The target is an inorganic diphosphatase from the Patescibacteria group.

Target sequence: MKAIIEIPKGDNRRRHIKYDKSGFIDLGLIKDTIPVNDGIMPVHYGFIPETLNEKEGDEVDVLILSDRKLNVGQEIEINPIALIRREDEDDKIVATDETRQSIKKWDDIMESEKILIKNFFSHHHKFLAIEDSDNAREYVENSQTVF

Starting minibinder: SLASLIKKQLKKVPENLRKILKISFLEFVKAEAEGDESYDVDKQIEKLRKKGIKLGDAAKKLVEAAKKVLDENPDKKEEIIDSVRKALFLNDSI

Here is the predicted structure of the unmutated complex.
Amino acid sequence: MKAIIEIPKGDNRRRHIKYDKSGFIDLGLIKDTIPVNDGIMPVHYGFIPETLNEKEGDEVDVLILSDRKLNVGQEIEINPIALIRREDEDDKIVATDETRQSIKKWDDIMESEKILIKNFFSHHHKFLAIEDSDNAREYVENSQTVF
Amino acid sequence: SLASLIKKQLKKVPENLRKILKISFLEFVKAEAEGDESYDVDKQIEKLRKKGIKLGDAAKKLVEAAKKVLDENPDKKEEIIDSVRKALFLNDSI
Repeated sequence: MKAIIEIPKGDNRRRHIKYDKSGFIDLGLIKDTIPVNDGIMPVHYGFIPETLNEKEGDEVDVLILSDRKLNVGQEIEINPIALIRREDEDDKIVATDETRQSIKKWDDIMESEKILIKNFFSHHHKFLAIEDSDNAREYVENSQTVF
Repeated sequence: SLASLIKKQLKKVPENLRKILKISFLEFVKAEAEGDESYDVDKQIEKLRKKGIKLGDAAKKLVEAAKKVLDENPDKKEEIIDSVRKALFLNDSI
């Protein structure tokens, strides 16, 4: 499946796709809302196009484990490996690209990287569960806005 | 204040439509501050109304208030954009 990058790994600026999809809007420094990792995005962050999170009213979010240098707005092919359930229902897909093919499940991720992801993305809201790749793919399928 | 109005208007909007309002309103404030004549604010408000009457009403009130603040403070446009951004997103999670 495909994802679009909003905040590349290593970036300190929060971004969101514009409502009309014409580009991205800068929402300010990540550090102003999430001081974890000095407000630096620890993984590639984006969304899965043509999906809807009914609670949030925007596309399903995805964390992408990749060794590539990716740019804002870049489209990439991803493989879901896990689903993070968060208490605010702003659930996150965890996925890999071709550079991380050995990672098939959450527990395959390096311990230091798992800790950093948890600390960063649970700063405001707790993780309720981390579900497997089958649940992640089903979640995306159930969120599709196009047949 | 504009920040107080933002908080008030967000509460009137259904929870699943609040992020759309936040993003769309920040787009307007940036476009207005930059003098972007290609940004049709009335068309954008009408699109929001089609998603929800309360969403469109909140957007209209916020746009009117922001236009007044920008018009009255032409030398403070970046400060106004930053204040709006903080009022919308300071406590918003990723």

All structures and binding effects here are predictions; none of these binders was made or assayed.

## Design 1: Ile23

We begin in the binder's second helix, with glycine in place of Ile23, which lay against the target's His16, Ile25 and Leu27. This design was predicted to bind far worse than the start. Glycine only grazed Ile25, so the swap probably left a hydrophobic patch uncovered, and it may also have loosened the helix.

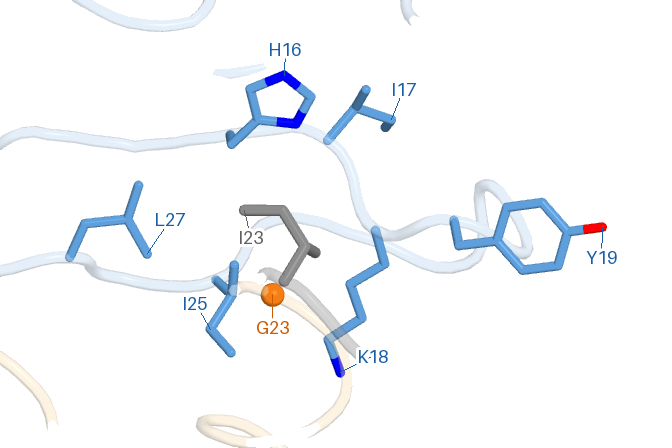
Glycine in place of Ile23 near target His16, Ile25 and Leu27, with the old side chain gray, the new residue orange and the target blue. These views use one predicted model apiece and draw its polar contacts as dashes; the description keeps to bonds found in a majority of the models.

## Design 2: Ser24

One residue along came alanine in place of Ser24, which just brushed the target's Tyr19. Predicted binding was about level with the start. Alanine made no lasting contact, suggesting that the serine hydroxyl had contributed little.

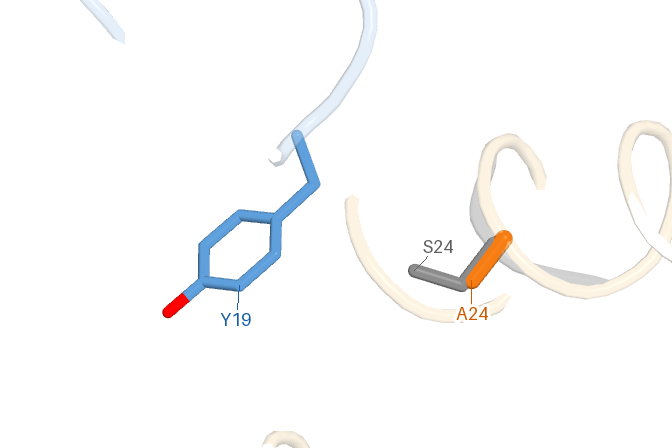
Alanine in place of Ser24, beside target Tyr19.

## Design 3: Ser24

What about something bulkier near target Tyr19, leucine in place of Ser24? By the score, little changed, and the start remained the current lead. Leucine found no stable partner, and a few contacts elsewhere slipped. This position seemed to offer little for a side chain to grip.

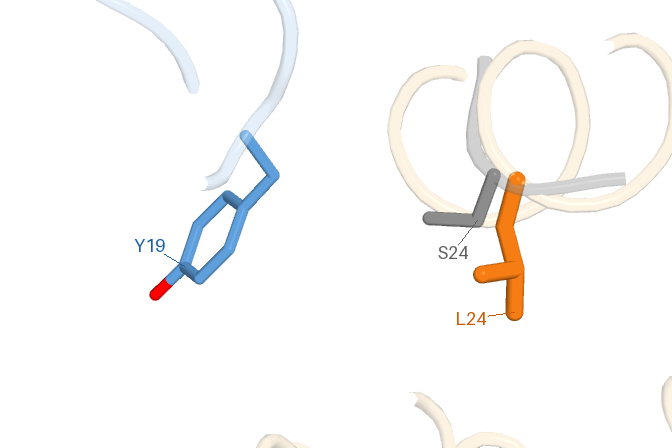
Leucine in place of Ser24, beside target Tyr19.

## Design 4: Lys30

Farther along that helix came methionine in place of Lys30. The lysine rested on target Ile25 and hydrogen-bonded to the backbone of Asp26. The swap was expected to help, and this design became the current lead.

Methionine kept the packing and gave up the hydrogen bond. Binder Arg85 now bonded to that backbone instead, and binder Ser93 to target Asp88. A nonpolar side chain may have suited Ile25 while leaving Asp26 free for the arginine.

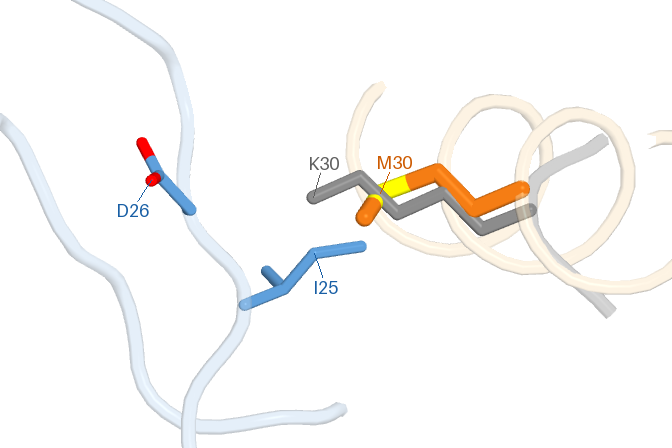
Methionine in place of Lys30, with target Ile25 and Asp26.

## Design 5: Glu27 and Ile94

Two swaps came together: aspartate in place of Glu27 and methionine in place of Ile94. The glutamate, in the second helix, touched target Lys18 and Ile25. The isoleucine ended the binder's tail, nestled among target Arg14, Ile34, Met41 and Tyr45, its backbone hydrogen-bonded to Arg86 and Lys92.

The pair made a better predicted binder and joined Met30 in the current lead. Both new residues preserved those contacts, and aspartate added a salt bridge to Lys18. The shorter acid may have placed its charge better, or flexible methionine may have fitted more comfortably; we cannot separate the two.

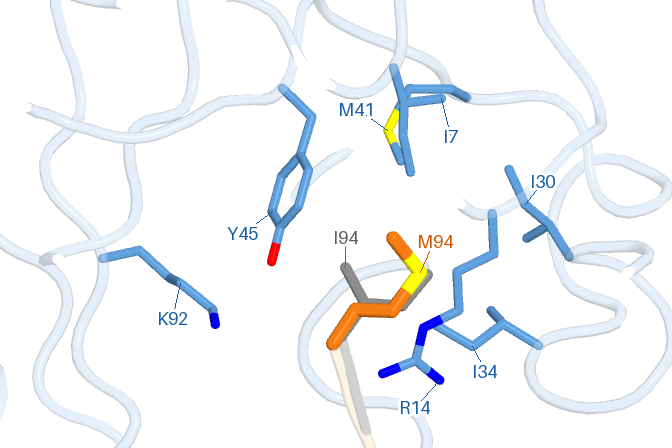
Methionine in place of Ile94, among target Arg14, Ile34, Met41 and Tyr45.

## Design 6: Phe89

In the fifth helix came leucine in place of Phe89, whose ring leaned on target Leu27. The result was far inferior to the current lead by the score. Leucine still reached Leu27 and even added target Arg14, so the contacts alone did not explain the drop. Perhaps the broad, flat shape of the ring mattered.

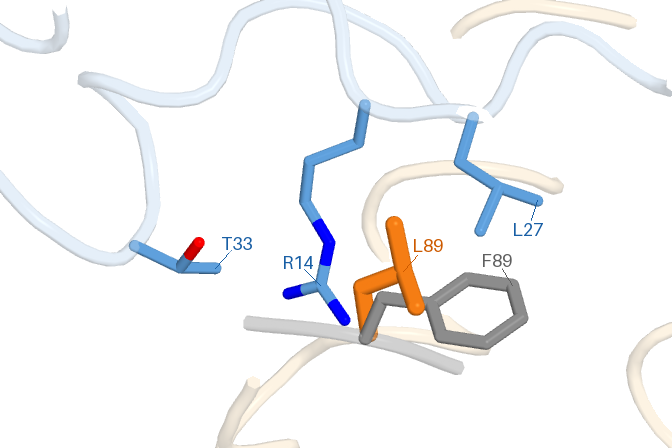
Leucine in place of Phe89, with target Arg14, Leu27 and Thr33.

## Design 7: Phe89

Next was a different ring opposite target Leu27, histidine in place of Phe89. It was predicted to bind much worse than the current lead. Histidine had no consistent hold on the target, and binder Asp92 lost its backbone hydrogen bond to target Arg14. A smaller, more polar ring was apparently a poor match for this greasy spot.

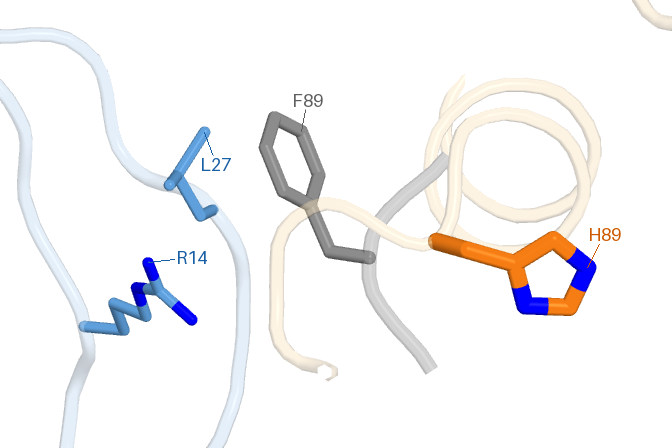
Histidine in place of Phe89, near target Arg14 and Leu27.

## Design 8: Arg85

A turn earlier in the same helix came histidine in place of Arg85. Although close to the target's positive Arg13, the arginine lay along Asp26, Leu27 and Gly28, forming a salt bridge with Asp26 and a hydrogen bond to its backbone.

This swap was expected to hurt badly. The binder shifted, with histidine bonding to target His16 and touching Lys18 and Ile25, while binder Ile23 came away from His16 and Ile25. Arginine's reach and charge had probably helped hold the binder in position.

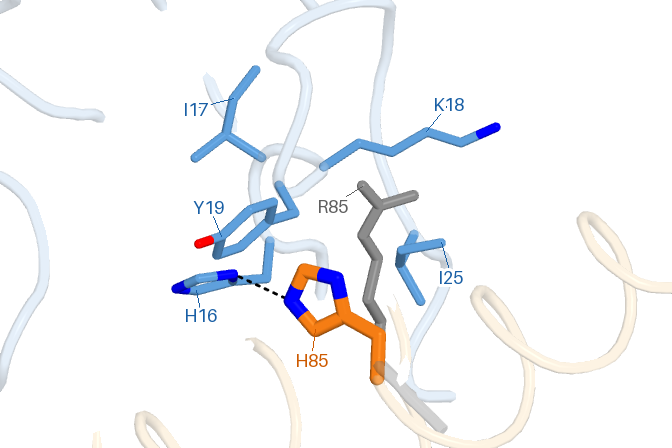
Histidine in place of Arg85 near target His16, Lys18 and Ile25, with the old binder overlaid on the new pose.

## Design 9: Lys19 and Gln44

This design put glutamate in place of Lys19 and asparagine in place of Gln44. The lysine, in the second helix, formed salt bridges with target Glu56 and Asp58; the glutamine, in the third, had no regular partner on the target.

It was a poorer predicted binder than the current lead. Asparagine stayed unengaged, while glutamate lost the bridges and sat close to Asp58. Repulsion between acids was the likely cause, though neither swap was tried alone.

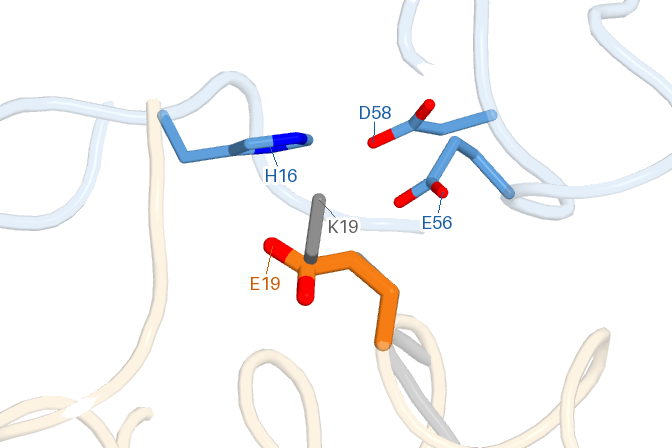
Glutamate in place of Lys19, with target His16, Glu56 and Asp58.

## Design 10: Asn16 and Lys19

Here two binder residues traded identities: lysine in place of Asn16 and asparagine in place of Lys19. Asn16, in a loop, skimmed the target from Glu54 to Gly57, while Lys19 paired with Glu56 and Asp58.

By the score, the exchange was inferior. The new lysine merely skimmed the same stretch, and the new asparagine hydrogen-bonded to Glu56. Neutral hydrogen bonds may have been a weak substitute for salt bridges that the relocated charge never restored.

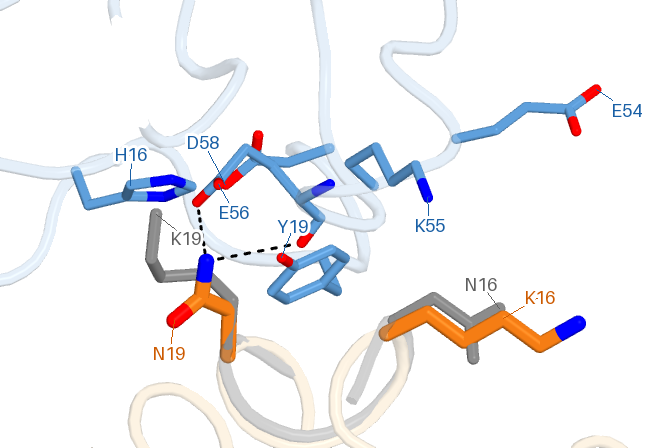
Lysine in place of Asn16 and asparagine in place of Lys19, near target Glu54, Lys55, Glu56 and Asp58.

## Design 11: Phe89

We return to the ring on target Leu27, with glutamate in place of Phe89. Predicted binding was far worse. Glutamate never settled against the target, and binder Asp92 and Ser93 lost their backbone bonds to target Arg14, although binder Leu90 gained one. A charge was presumably ill suited to this hydrophobic site, and losing the ring may have unsettled the tail.

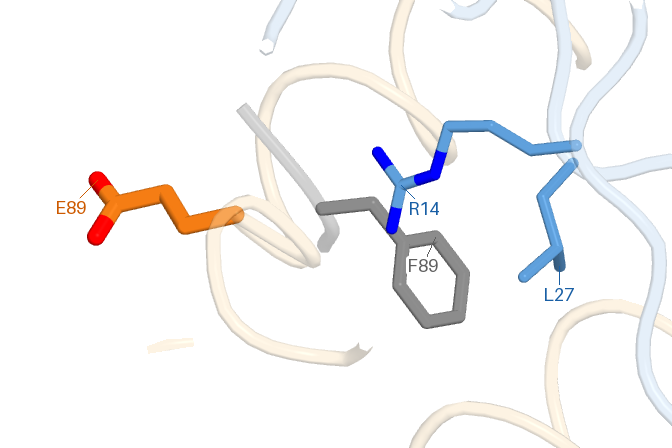
Glutamate in place of Phe89, near target Arg14 and Leu27.

## Design 12: Gln44

Then came glutamate in place of Gln44, which had no persistent target contact. The swap was expected to make little difference, and the current lead stood. Glutamate found no steady partner either, which probably explains why the added charge was tolerated.

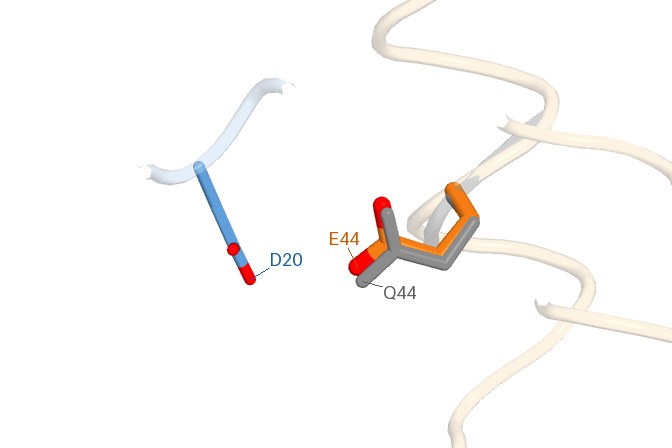
Glutamate in place of Gln44, near target Asp20.

## Design 13: Glu15 and Phe89

This design combined asparagine in place of Glu15, a loop residue salt-bridged to target Lys55, with leucine in place of Phe89, the partner of target Leu27. It was predicted to bind worse than the current lead.

Asparagine hardly reached Lys55, and leucine again met Arg14 and Leu27 of the target. The setback was milder than with leucine alone, for reasons the contacts did not reveal.

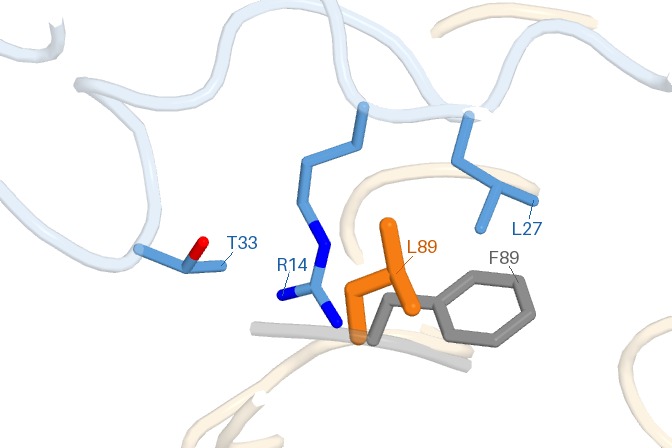
Leucine in place of Phe89 in the paired design, with target Arg14, Leu27 and Thr33.

## Design 14: Leu26 and Asp27

Back in the second helix came lysine in place of Leu26 and tryptophan in place of Asp27. The leucine covered target Ile25 and Leu27; the aspartate touched Ile25 and formed the salt bridge to Lys18.

The outcome was a much poorer predicted binder. It could not be placed reliably on the target, so its contacts were unknown. Putting charge on a hydrophobic patch and replacing a small acid with a bulky ring could each have contributed.

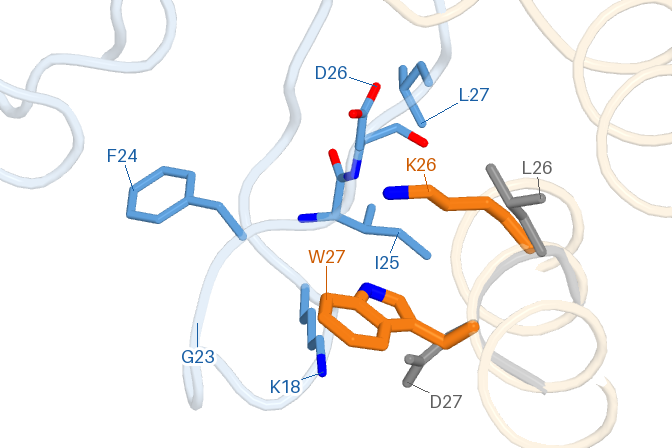
Lysine in place of Leu26 and tryptophan in place of Asp27, overlaid on the earlier design's pose near target Lys18, Ile25 and Leu27.

## Design 15: Asp27 and Ser93

Next came phenylalanine in place of Asp27, the partner of target Lys18, with histidine in place of Ser93. That tail serine hydrogen-bonded to target Arg86 and Asp88, held Arg14 through its backbone, and touched His124.

Together, the swaps were expected to hurt greatly. Phenylalanine lay against target Lys18 and Ile25 without a salt bridge. Histidine bonded to His124 but gave up serine's hydrogen bonds. Polar losses at either site, or both, may have been responsible.

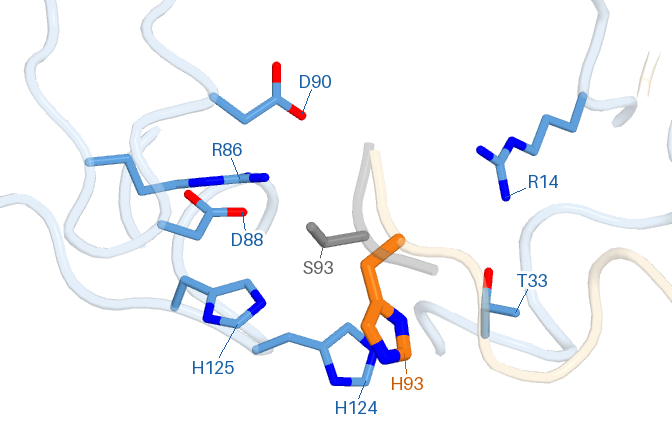
Histidine in place of Ser93, among target Arg14, Arg86, Asp88 and His124.

## Design 16: Ile20

Early in the second helix came tryptophan in place of Ile20, which rested on target Tyr19. This design was superior by the score and became the current lead.

Tryptophan retained Tyr19, extended to the target's His16, Lys18 and Asp58, and hydrogen-bonded to the backbone of Gly57. Its large ring probably filled space that isoleucine could not reach, while supplying a hydrogen-bond donor.

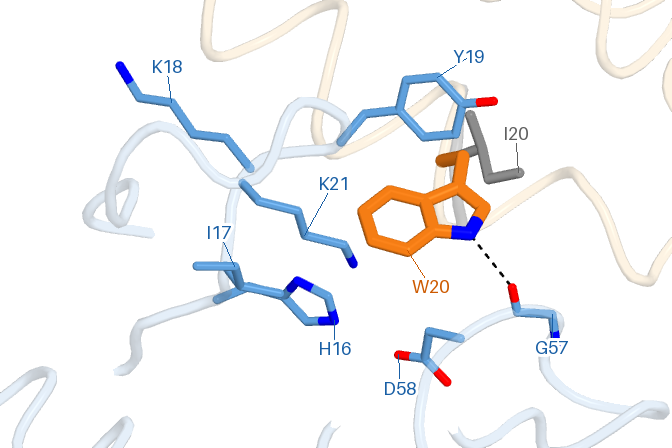
Tryptophan in place of Ile20, among target His16, Lys18, Tyr19, Gly57 and Asp58.

## Design 17: Asn16 and Asp27

This design put glutamine in place of Asn16, which brushed the target's Glu54 to Gly57 loop, and tyrosine in place of Asp27, which engaged target Lys18 and Ile25. It was predicted to bind far worse than the current lead.

Glutamine remained peripheral. Tyrosine kept the packing but lacked the salt bridge, and binder Trp20 lost touch with target His16 and Lys18. That pointed toward the tyrosine, although its effect was not isolated.

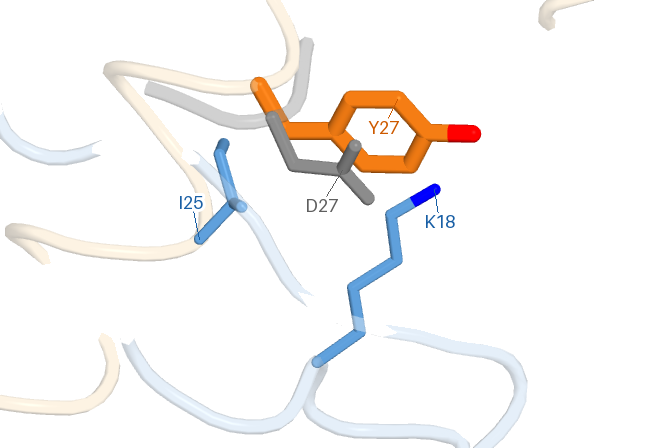
Tyrosine in place of Asp27, with target Lys18 and Ile25.

## What this target wants

The best overall was design 16, predicted to bind far better than the start, with a confidently modelled interface. It carried tryptophan in place of Ile20, aspartate in place of Glu27, and methionine in place of both Lys30 and Ile94.

Final sequence: SLASLIKKQLKKVPENLRKWLKISFLDFVMAEAEGDESYDVDKQIEKLRKKGIKLGDAAKKLVEAAKKVLDENPDKKEEIIDSVRKALFLNDSM

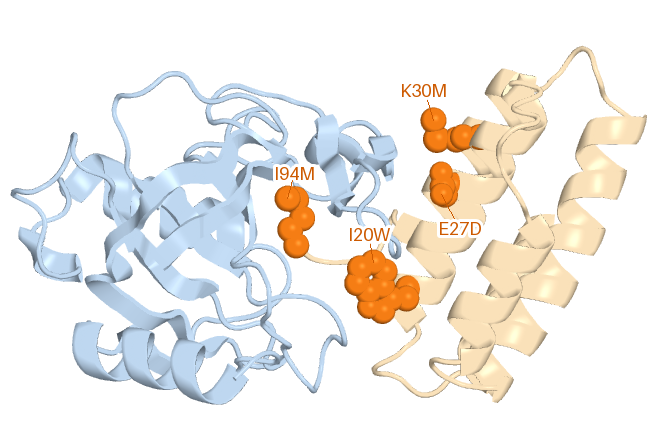
The final complex, with the target pale blue, the binder pale orange and side chains that differ from the start as orange spheres.

So what should we take away? The predictions favored hydrophobic cover over the target's Ile25 and Leu27, supplied by binder Ile23, Leu26, Met30 and Phe89, and a large ring able to donate a hydrogen bond at binder position 20.

Around that core, they favored complementary charges: binder Lys19 facing target Glu56 and Asp58, binder Asp27 facing Lys18, and binder Arg85 facing Asp26. In the tail, the favored design held target Arg14 with Asp92, kept a small hydrogen-bonding serine at 93, and tucked Met94 against target Ile34, Met41 and Tyr45. The evidence for positions 19, 26, 27, 93 and 94 came only from paired swaps, and Asp92 was never varied.

Binder positions 24 and 44 tolerated the single swaps tried. The predictions argued against stripping the side chain from 23 or replacing Arg85 or Phe89 and, more tentatively, against removing the positive charge at 19, adding charge at 26, or putting an aromatic ring at 27 or 93.